The target is a bacterial transcriptional regulator of the GntR family. Its binding site spans helices and neighboring loops, and mixes exposed hydrophobic side chains with several positively charged arginines.

The target sequence is: MLDLLNVNPSNGDPIYRQLSDQIVRLIVGGQLQPQEVLPSVRQIAEHLAVNPMTVSRAIQQLVEQGWLERRRGQPTRVAQRGDSQGTSSADLMAPQVNSLINQAKQLGVSLEELNAIIAKAWQQAQ

The starting design, a minibinder of 94 residues, is: HLSRRAFERSFRALMREQDRFFREVPDDDDAYVGSPEFRREFKRRFRRAFLRHRGNGSEDDPFYRVFVRNFFEGEDGTNEQIYRDSEEDYYRRY

Folding the sequences together gives this model.
């Protein structure tokens, strides 16, 4: 799980939001299963070189949204998926796709050109 | 005003205390992080570590006040960003 997390201080989004969004993607995408134990705040903060309070804020946001469960004396774990129903991978991608489309139109990139760019990048990302 | 090198040393001393404190938090009690109890104990430890490091410092010291505020209330970022923001806040105010 730790190897799938990353942060970019320069991308304009708060770090806690970057973390929470990534964890939701891992849950919806099936890479984190219901009841799976997450690394601790300490472990995540050390891995990413971020303030532990920033990590705690991200985790607590996800608990409030019903994605994670947090109890004193227990590690943080993924909530049962039935409690978070209705969120799809497509729903999570929509804002980013809309932003990409808007920028492509501003640059004069056609849909055909955009599709070719996406296909190439997909092959390179492995 | 602390020199920038003295500022860096003071920041590193408090980050070492952070590391010691977090090693004492059990991995299976993650909900403690950010609780009121955690905040009180963290501040108590940081105050002691700061006073040991500075020798004649006080909790009214501008560096200590900027660090505690940015750690708990203002900072959202990497440790390097928190350092830079704290340094900027300190020298802007004083």
């Amino acid at each position: 799980m730790l190897d799938l997390l990353n942060v970019n201080p320069s991308n304009g989004d708060p770090i806690y939001r970057q973390l929470s969004d990534q964890i939701v993607r891992l849950i919806v995408g099936g890479q984190l299963q219901p009841q799976e134990v997450l690394p601790s705040v300490r472990q995540i903060a050390e891995h990413l070189a971020v303030n532990p309070m920033t990590v705690s804020r991200a985790i607590q946001q996800l608990v409030e949204q019903g994605w994670l469960e947090r109890r004193r004396g227990q590690p943080t774990r993924v909530a049962q998926r039935g409690d978070s129903q209705g969120t799809s991978s497509a729903d999570l991608m929509a804002p980013q796709v809309n932003s990409l489309i808007n920028q492509a139109k501003q640059l004069g990139v056609s849909l055909e050109e955009l599709n070719a760019i996406i296909a190439k990048a997909w092959q390179q990302a492995q | 005003h602390l020199s920038r090198r003295a500022f860096e040393r003071s920041f590193r001393a408090l980050m070492r205390e952070q590391d010691r404190f977090f090693r004492e938090v059990p991995d299976d009690d993650d909900a403690y992080v950010g609780s009121p109890e955690f905040r009180r104990e963290f501040k108590r430890r940081f105050r002691r570590a700061f006073l040991r490091h500075r020798g004649n410092g006080s909790e009214d010291d501008p560096f200590y006040r900027v660090f505690v505020r940015n750690f708990f209330e203002g900072e959202d970022g990497t440790n390097e960003q928190i350092y830079r923001d704290s340094e900027e806040d300190y020298y802007r105010r004083y």

Every structure and binding effect described here is computed, and none is measured.

At the start, the binder's acidic stretch D27 to D30 runs from a loop into helix 2 and meets two target segments, S40 to Q43 and R70 to T76. Phenylalanines from binder helices 1, 3 and 4 cover target P52 and M53, while the loop before helix 5 reaches target P14 to Y16. Each mutant is built on the best design so far, called the working design, and compared with it. Residues belong to the binder unless marked as the target's.

The first mutant combines E75Q and D76Y in the loop before helix 5. E75 only grazes the target, whereas D76 rests against target P14, I15 and Y16 and hydrogen bonds to the backbone of the latter two. Predicted binding strength seems about level with the working design, which stays unchanged. Q75 remains peripheral, and Y76 trades the aspartate's contacts for a backbone hydrogen bond to target T54, suggesting that those contacts are replaceable.

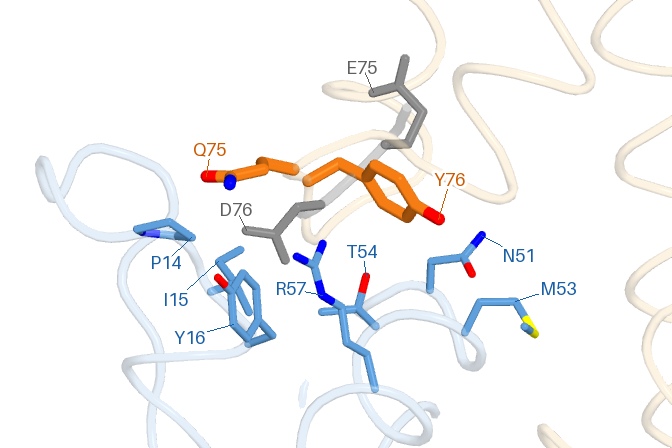
D76Y and E75Q near target P14, Y16, T54 and R57, with old side chains in gray, new ones in orange and target residues in blue. The close-ups each come from a single predicted structure, whose polar contacts are dashed; the text counts only contacts that most of the models share.

Next come D28W and D30F. Loop residue D28 pairs backbone to backbone with target Q74, and D30 in helix 2 nestles against target S40 and V41, hydrogen bonding to target V41, R70 and T76. Carrying both replacements, the binder is predicted to be weaker than the working design. No reliable bound structure emerges, though two aromatic rings may fit poorly in this polar region.

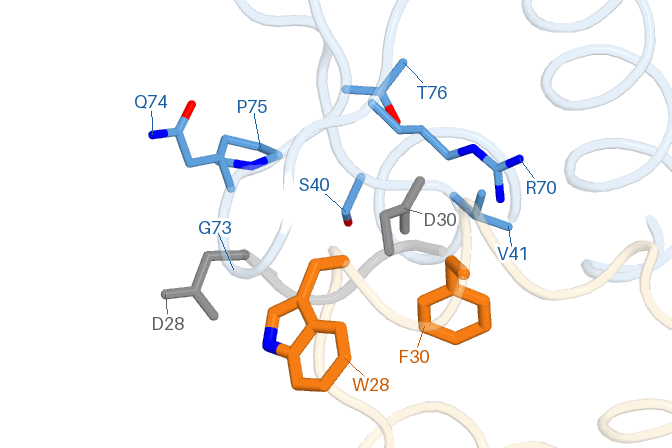
D30F and D28W beside target S40, V41, R70, Q74 and T76.

D76W replaces the aspartate lying against target P14 to Y16, and Q81Y changes a helix 5 residue touching target P9. In the model, this mutant behaves as a binder roughly equivalent to the working design, and it is not kept. W76 leans on target D13 and P14, and Y81 adds a hydrogen bond to the backbone of target P9. These gains may just offset the lost bonds from D76, and from G77 to target T54.

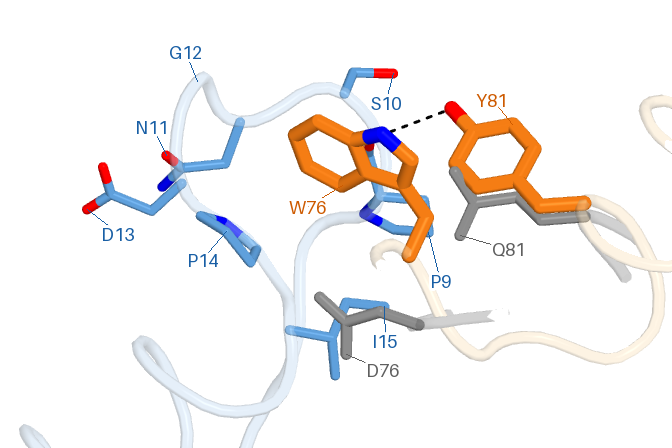
D76W and Q81Y along target P9 to I15.

M15I and F22L both lie in helix 1, where M15 has no lasting target contact and F22 covers target P52. The predicted verdict is improved binding, and both replacements enter the working design. I15 still makes no steady contact, while L22 touches target R42 as well as P52. Leucine may fit this spot more comfortably, although an indirect contribution from I15 cannot be excluded.

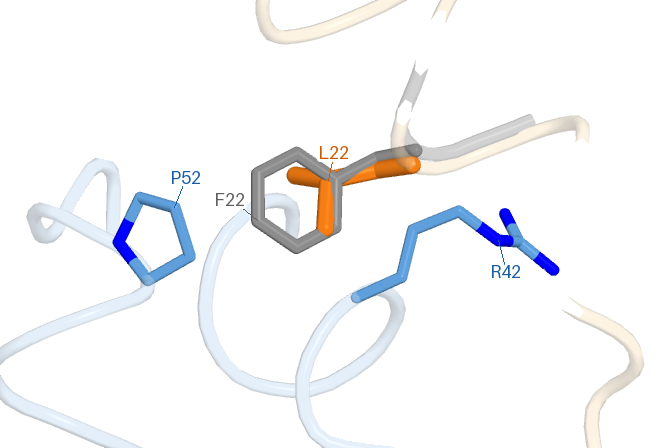
F22L beside target R42 and P52.

D30E and E37D both preserve charge. D30 hydrogen bonds to target V41 and T76 and now forms a salt bridge with target R70, while E37 in helix 3 has no steady partner. Predicted binding strength is far lower than for the working design. The binder cannot be placed with confidence, but glutamate's extra methylene could plausibly push the carboxylate out of a closely spaced network.

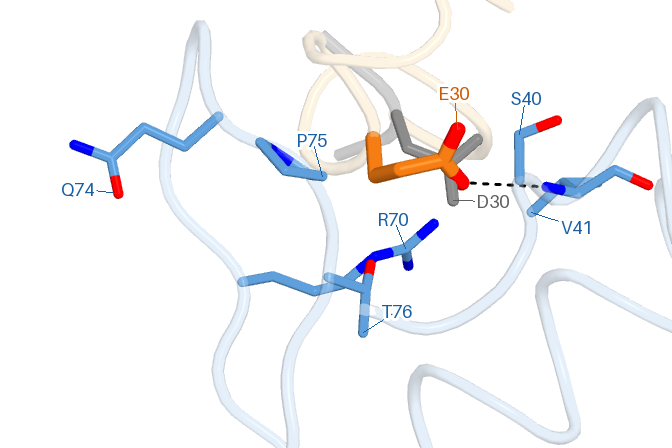
D30E among target S40, V41, R70 and T76.

L22F restores phenylalanine where leucine touches target R42 and P52, and D76A removes the carboxylate bonded to the backbone of target I15 and Y16. With this pair, the binder is expected to be weaker than the working design. F22 additionally reaches target V41 and A76 bonds through its backbone to target T54, but N79 loses its backbone bond to target A49. Either replacement could be responsible, and a wider reach evidently guarantees no benefit.

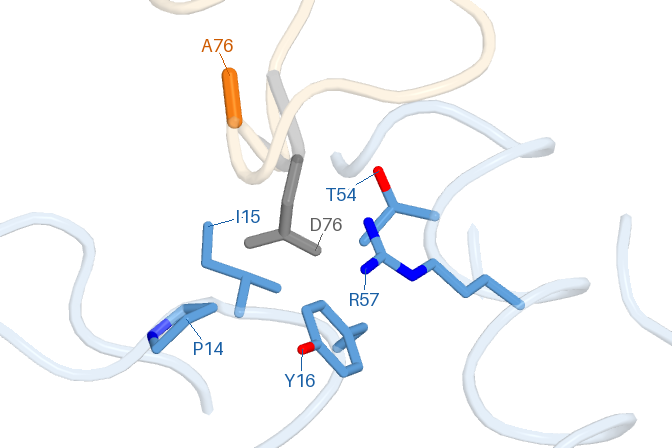
D76A near target P14, I15, Y16 and T54.

Q18M and L22K alter two helix 1 residues resting on target P52, with L22 also meeting target R42. The mutant is modelled as a severely compromised binder. There is no dependable structure to inspect, but lysine would bring a positive charge near the target's arginine and offer its proline a less hydrophobic partner.

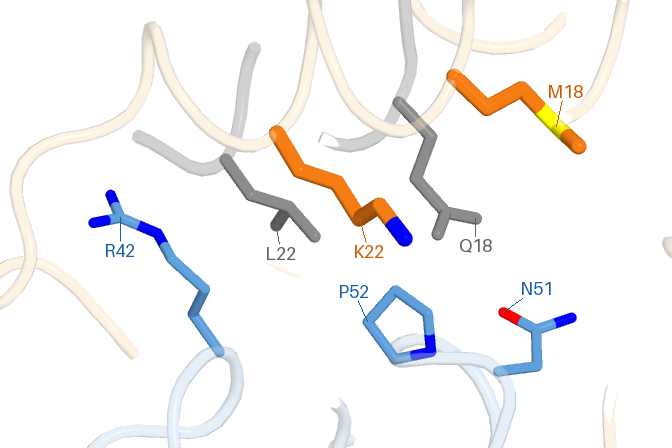
L22K and Q18M near target R42, N51 and P52.

F71L comes with D85A. F71 in helix 4 lies against target N51 and bonds to it through the backbone, while D85 in helix 5 has no stable target contact. The computed verdict is improved binding, so both are carried forward. L71 only brushes target N51 and M53, and A85 stays off the interface, but Q18 gains a hydrogen bond to target N51 and D27 to target S40 and Q43. The binder may settle better overall, since the local contacts do not explain the gain.

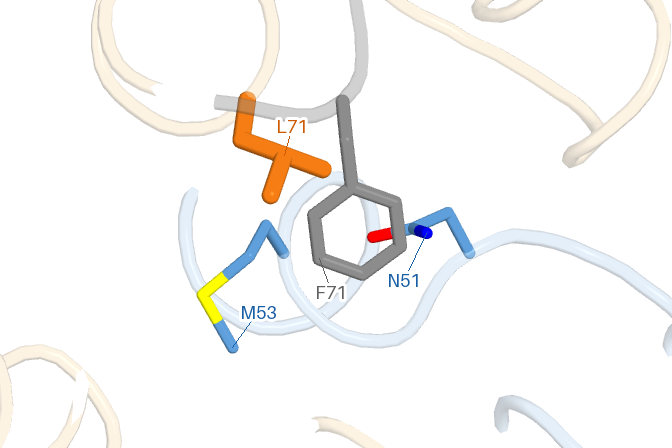
F71L beside target N51 and M53.

D30F and A31Y place aromatic rings in helix 2, where D30 bonds to target V41, R70 and T76, and A31 tucks against target R70 to R72. Computed binding strength falls far below that of the working design. Both rings keep the neighboring packing, but the polar bonds at position 30 vanish, as does the salt bridge from D29 to target R72. Packing alone seems a poor substitute for charge pairing here.

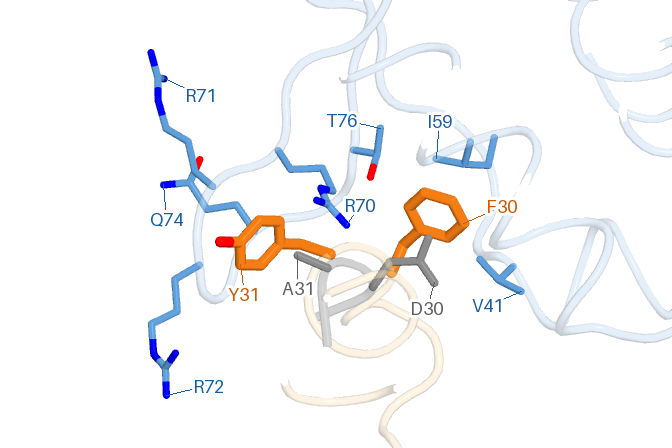
D30F and A31Y beside target V41, R70, R71, R72 and T76.

D28G and D76A shorten two loop residues, one paired with the backbone of target Q74 and the other lying along target P14 to Y16. Carrying them, the binder is predicted to be weaker than the working design. G28 keeps the backbone bond and A76 again bonds to target T54, but D27 loses its hydrogen bonds and D30 its salt bridge. Glycine may loosen the acidic stretch, though the alanine could share the blame.

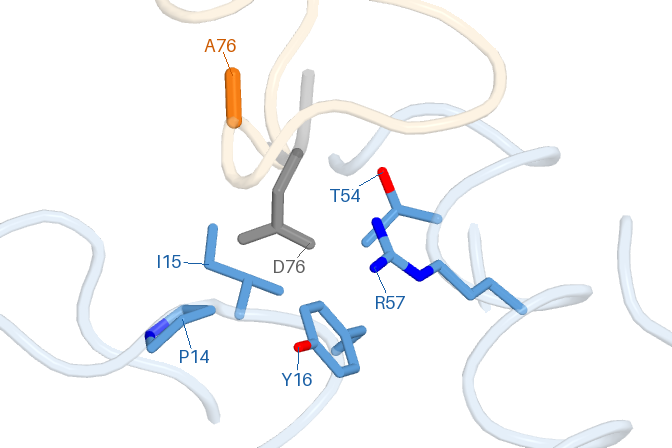
D76A with target P14, I15, Y16, T54 and R57.

Q18L is paired with D27E. Q18 bonds to target N51 and touches target P52, while loop residue D27 hydrogen bonds to target S40 and Q43 and forms a salt bridge with target R42. This mutant behaves as a compromised binder in the model. L18 keeps its packing but cannot supply the side-chain hydrogen bond, and E27 loses target S40. Both losses may contribute.

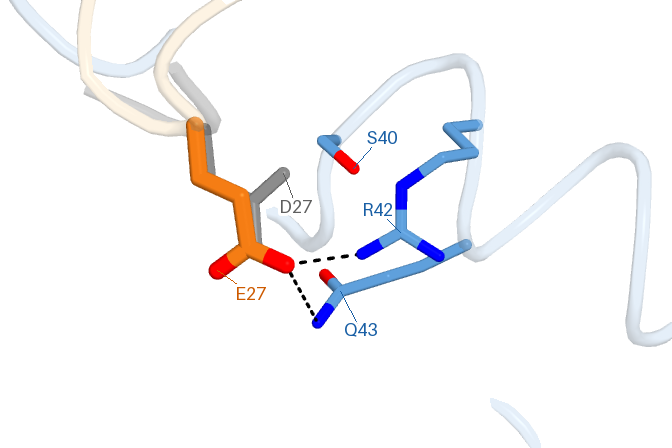
D27E beside target S40, R42 and Q43.

F42L changes a helix 3 residue with no steady target contact, and D76G removes the side chain facing target P14 to Y16. Binding is predicted to improve, and both join the working design. L42 now meets target M53. G76 scarcely touches the target, but G74 gains a backbone bond to target R57 and T78 reaches target P9. Glycine may permit a loop shape less accessible to alanine, tyrosine or tryptophan, though its effect cannot be separated from that of L42.

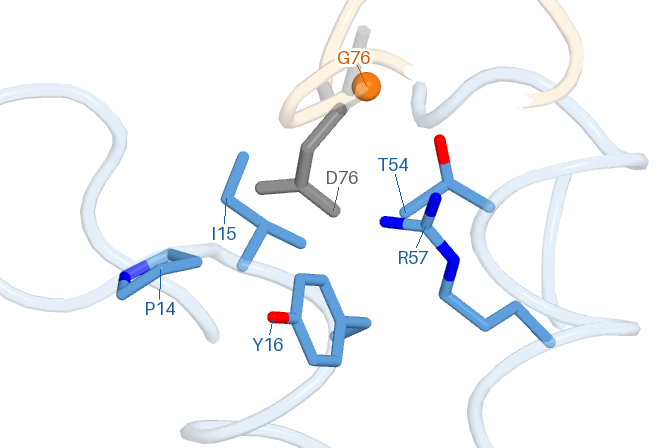
D76G near target P14, Y16, T54 and R57.

L22A trims the leucine on target R42 and P52, while D28L changes the residue paired with target Q74. Modelled binding strength seems lower than for the working design. L28 keeps the backbone bond and adds target P75, but A22 loses steady contact, Q18 leaves target P52 and D27 loses its hydrogen bonds. Alanine is probably too short to support this part of helix 1 against the target.

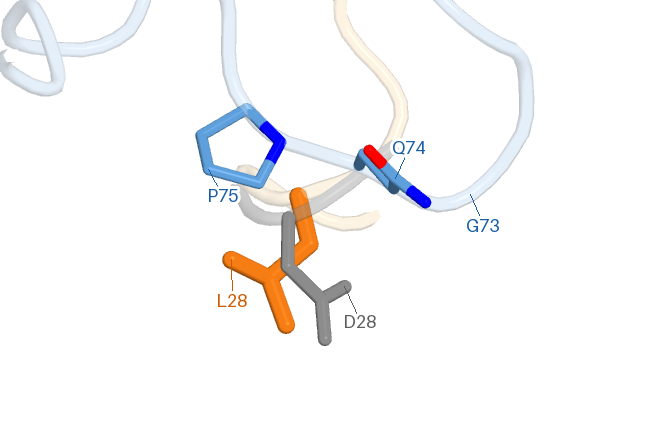
D28L beside target G73, Q74 and P75.

D28G returns with E75D. D28 holds its backbone bond to target Q74, and E75 skims target P14, Y16 and R57. With these replacements, the binder is expected to be weaker than the working design. D75 settles on target P14, but G28 retains only a glancing contact and D27 loses its bond to target Q43. As before, glycine may make the acidic loop too flexible.

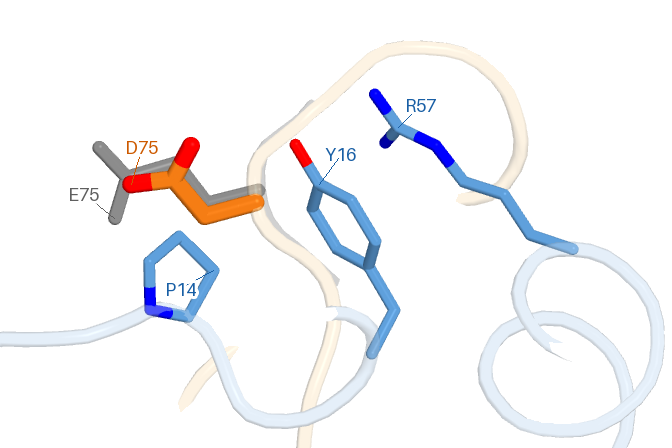
E75D near target P14, Y16 and R57.

D27E lengthens the aspartate engaging target S40, R42 and Q43, and E75P puts proline at the loosely contacting position near target P14. The model treats this mutant as a compromised binder. P75 rests on target P14 and gains a backbone bond to target I15, yet E27 hardly reaches target R42. Both mutants containing D27E fare worse, which suggests that length matters here as well as charge.

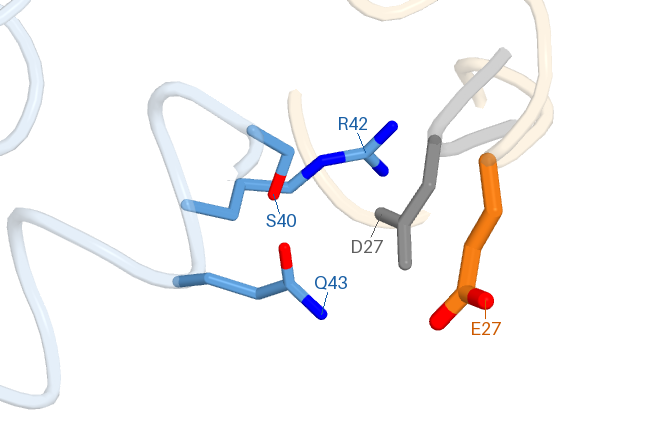
D27E facing target S40, R42 and Q43.

D29T accompanies I82F. Loop residue D29 forms a salt bridge with target R72 and bonds to the backbone of target G73, while I82 in helix 5 touches target N51. The predicted verdict is greatly worsened binding. T29 has no lasting contact, and F82 only grazes its former partner. Losing the charge pair is a likely cause, although the larger ring may also fit badly.

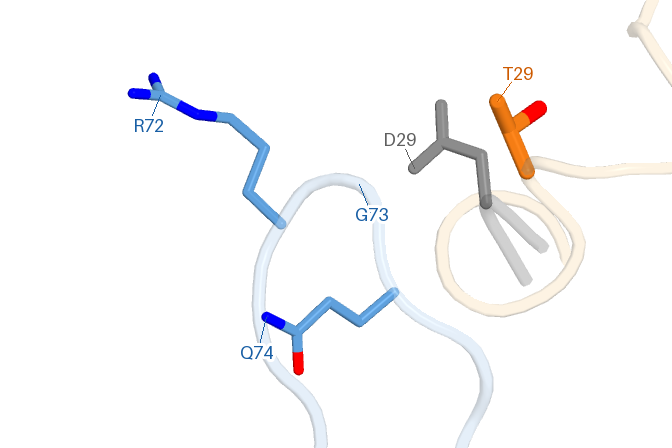
D29T beside target R72, G73 and Q74.

D30N and G34D move a negative charge along helix 2. D30 bonds to target V41, R70 and T76, whereas G34 lightly touches target S56, Q60 and R70. Predicted binding strength is far lower than for the working design. N30 keeps only the bond to the backbone of target V41, and D34 touches target R70 without forming a salt bridge. A nearby acid apparently cannot stand in for the one at position 30.

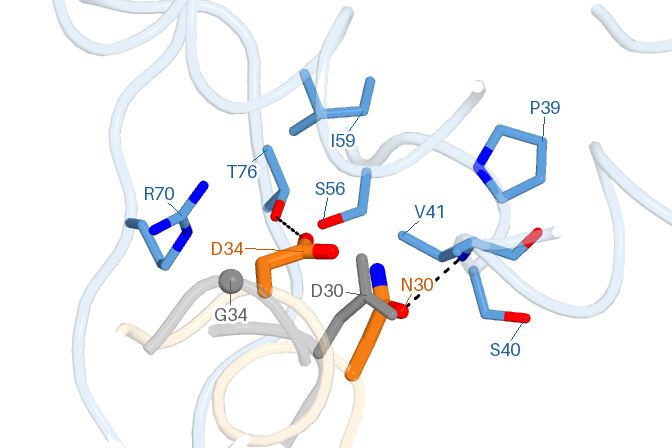
D30N and G34D near target V41, S56, R70 and T76.

D30Y replaces the same aspartate, and L71Y changes a leucine now resting on target M53. Carrying both tyrosines, the binder is predicted to be much weaker than the working design. Y30 lies against target V41, I59 and R70 without the old polar bonds, while Y71 adds contact with target N51. D27 and D28 also lose hydrogen bonds, so bulk at position 30 may displace the acidic stretch.

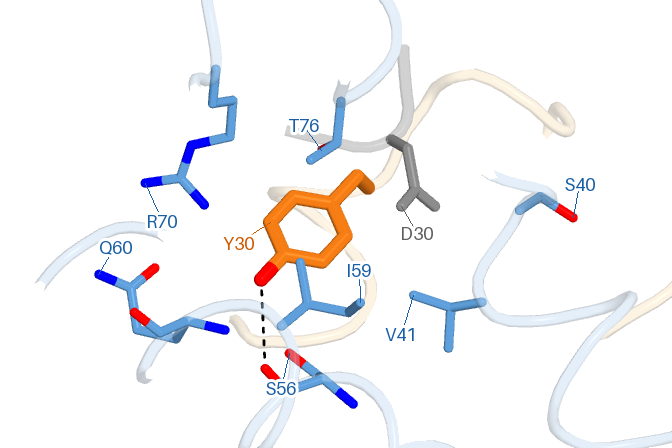
D30Y among target V41, I59, R70 and T76.

A31S adds a hydroxyl to the alanine against target R70 to R72, and F38I changes a helix 3 ring covering target M53. This mutant behaves as a severely compromised binder in the model. S31 makes new hydrogen bonds to target R70, R71 and Q74, but I38 loses steady contact. The new bonds may fail to repay the lost hydrophobic packing, or serine may itself shift the binder unfavorably.

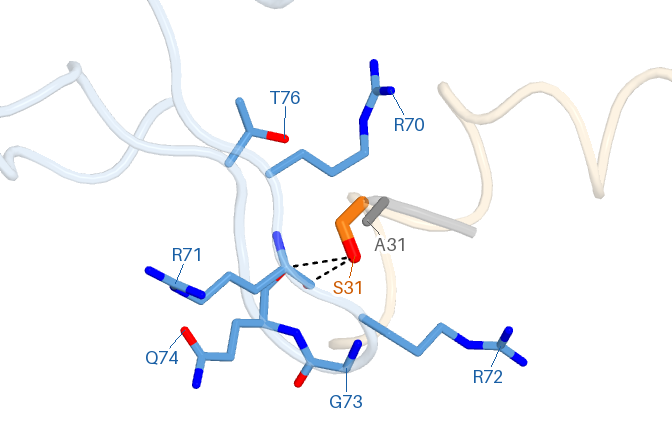
A31S beside target R70, R71, R72 and Q74.

The best design overall carries M15I, F22L, F42L, F71L, D76G and D85A. It is predicted to bind far better than the start, and its interface is modelled with confidence.

Its sequence is: HLSRRAFERSFRALIREQDRFLREVPDDDDAYVGSPEFRRELKRRFRRAFLRHRGNGSEDDPFYRVFVRNLFEGEGGTNEQIYRASEEDYYRRY

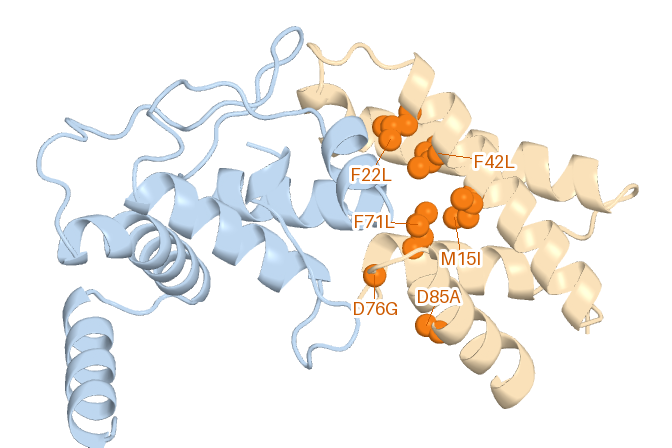
The whole final complex, with the target in pale blue, the binder in pale orange and side chains that differ from the start as orange spheres.

Because the replacements come in pairs, preferences at single positions remain inferences. The predictions most consistently favor short acidic side chains facing the target's arginines: D27 for target S40, R42 and Q43, D29 for target R72, and above all D30 for target V41, R70 and T76. D28 supplies a backbone bond to target Q74, and the small A31 fits against the same target loop.

Around target P52 and M53, the predictions favor hydrophobic cover from leucines at 22, 42 and 71 and phenylalanines at 38 and 72. Beside that patch, target N51 takes hydrogen bonds from Q18, N79 and the backbone of G77, with I82 packed alongside. The loop before helix 5 works largely through its backbone and accommodates glycine at 76.

The changes to avoid, on these predictions, are lengthening or neutralizing the aspartates of the acidic stretch, crowding it with aromatic rings, and loosening it with glycine. Alanine or lysine at 22, alanine at 76, and serine at 31 together with isoleucine at 38 are also disfavored.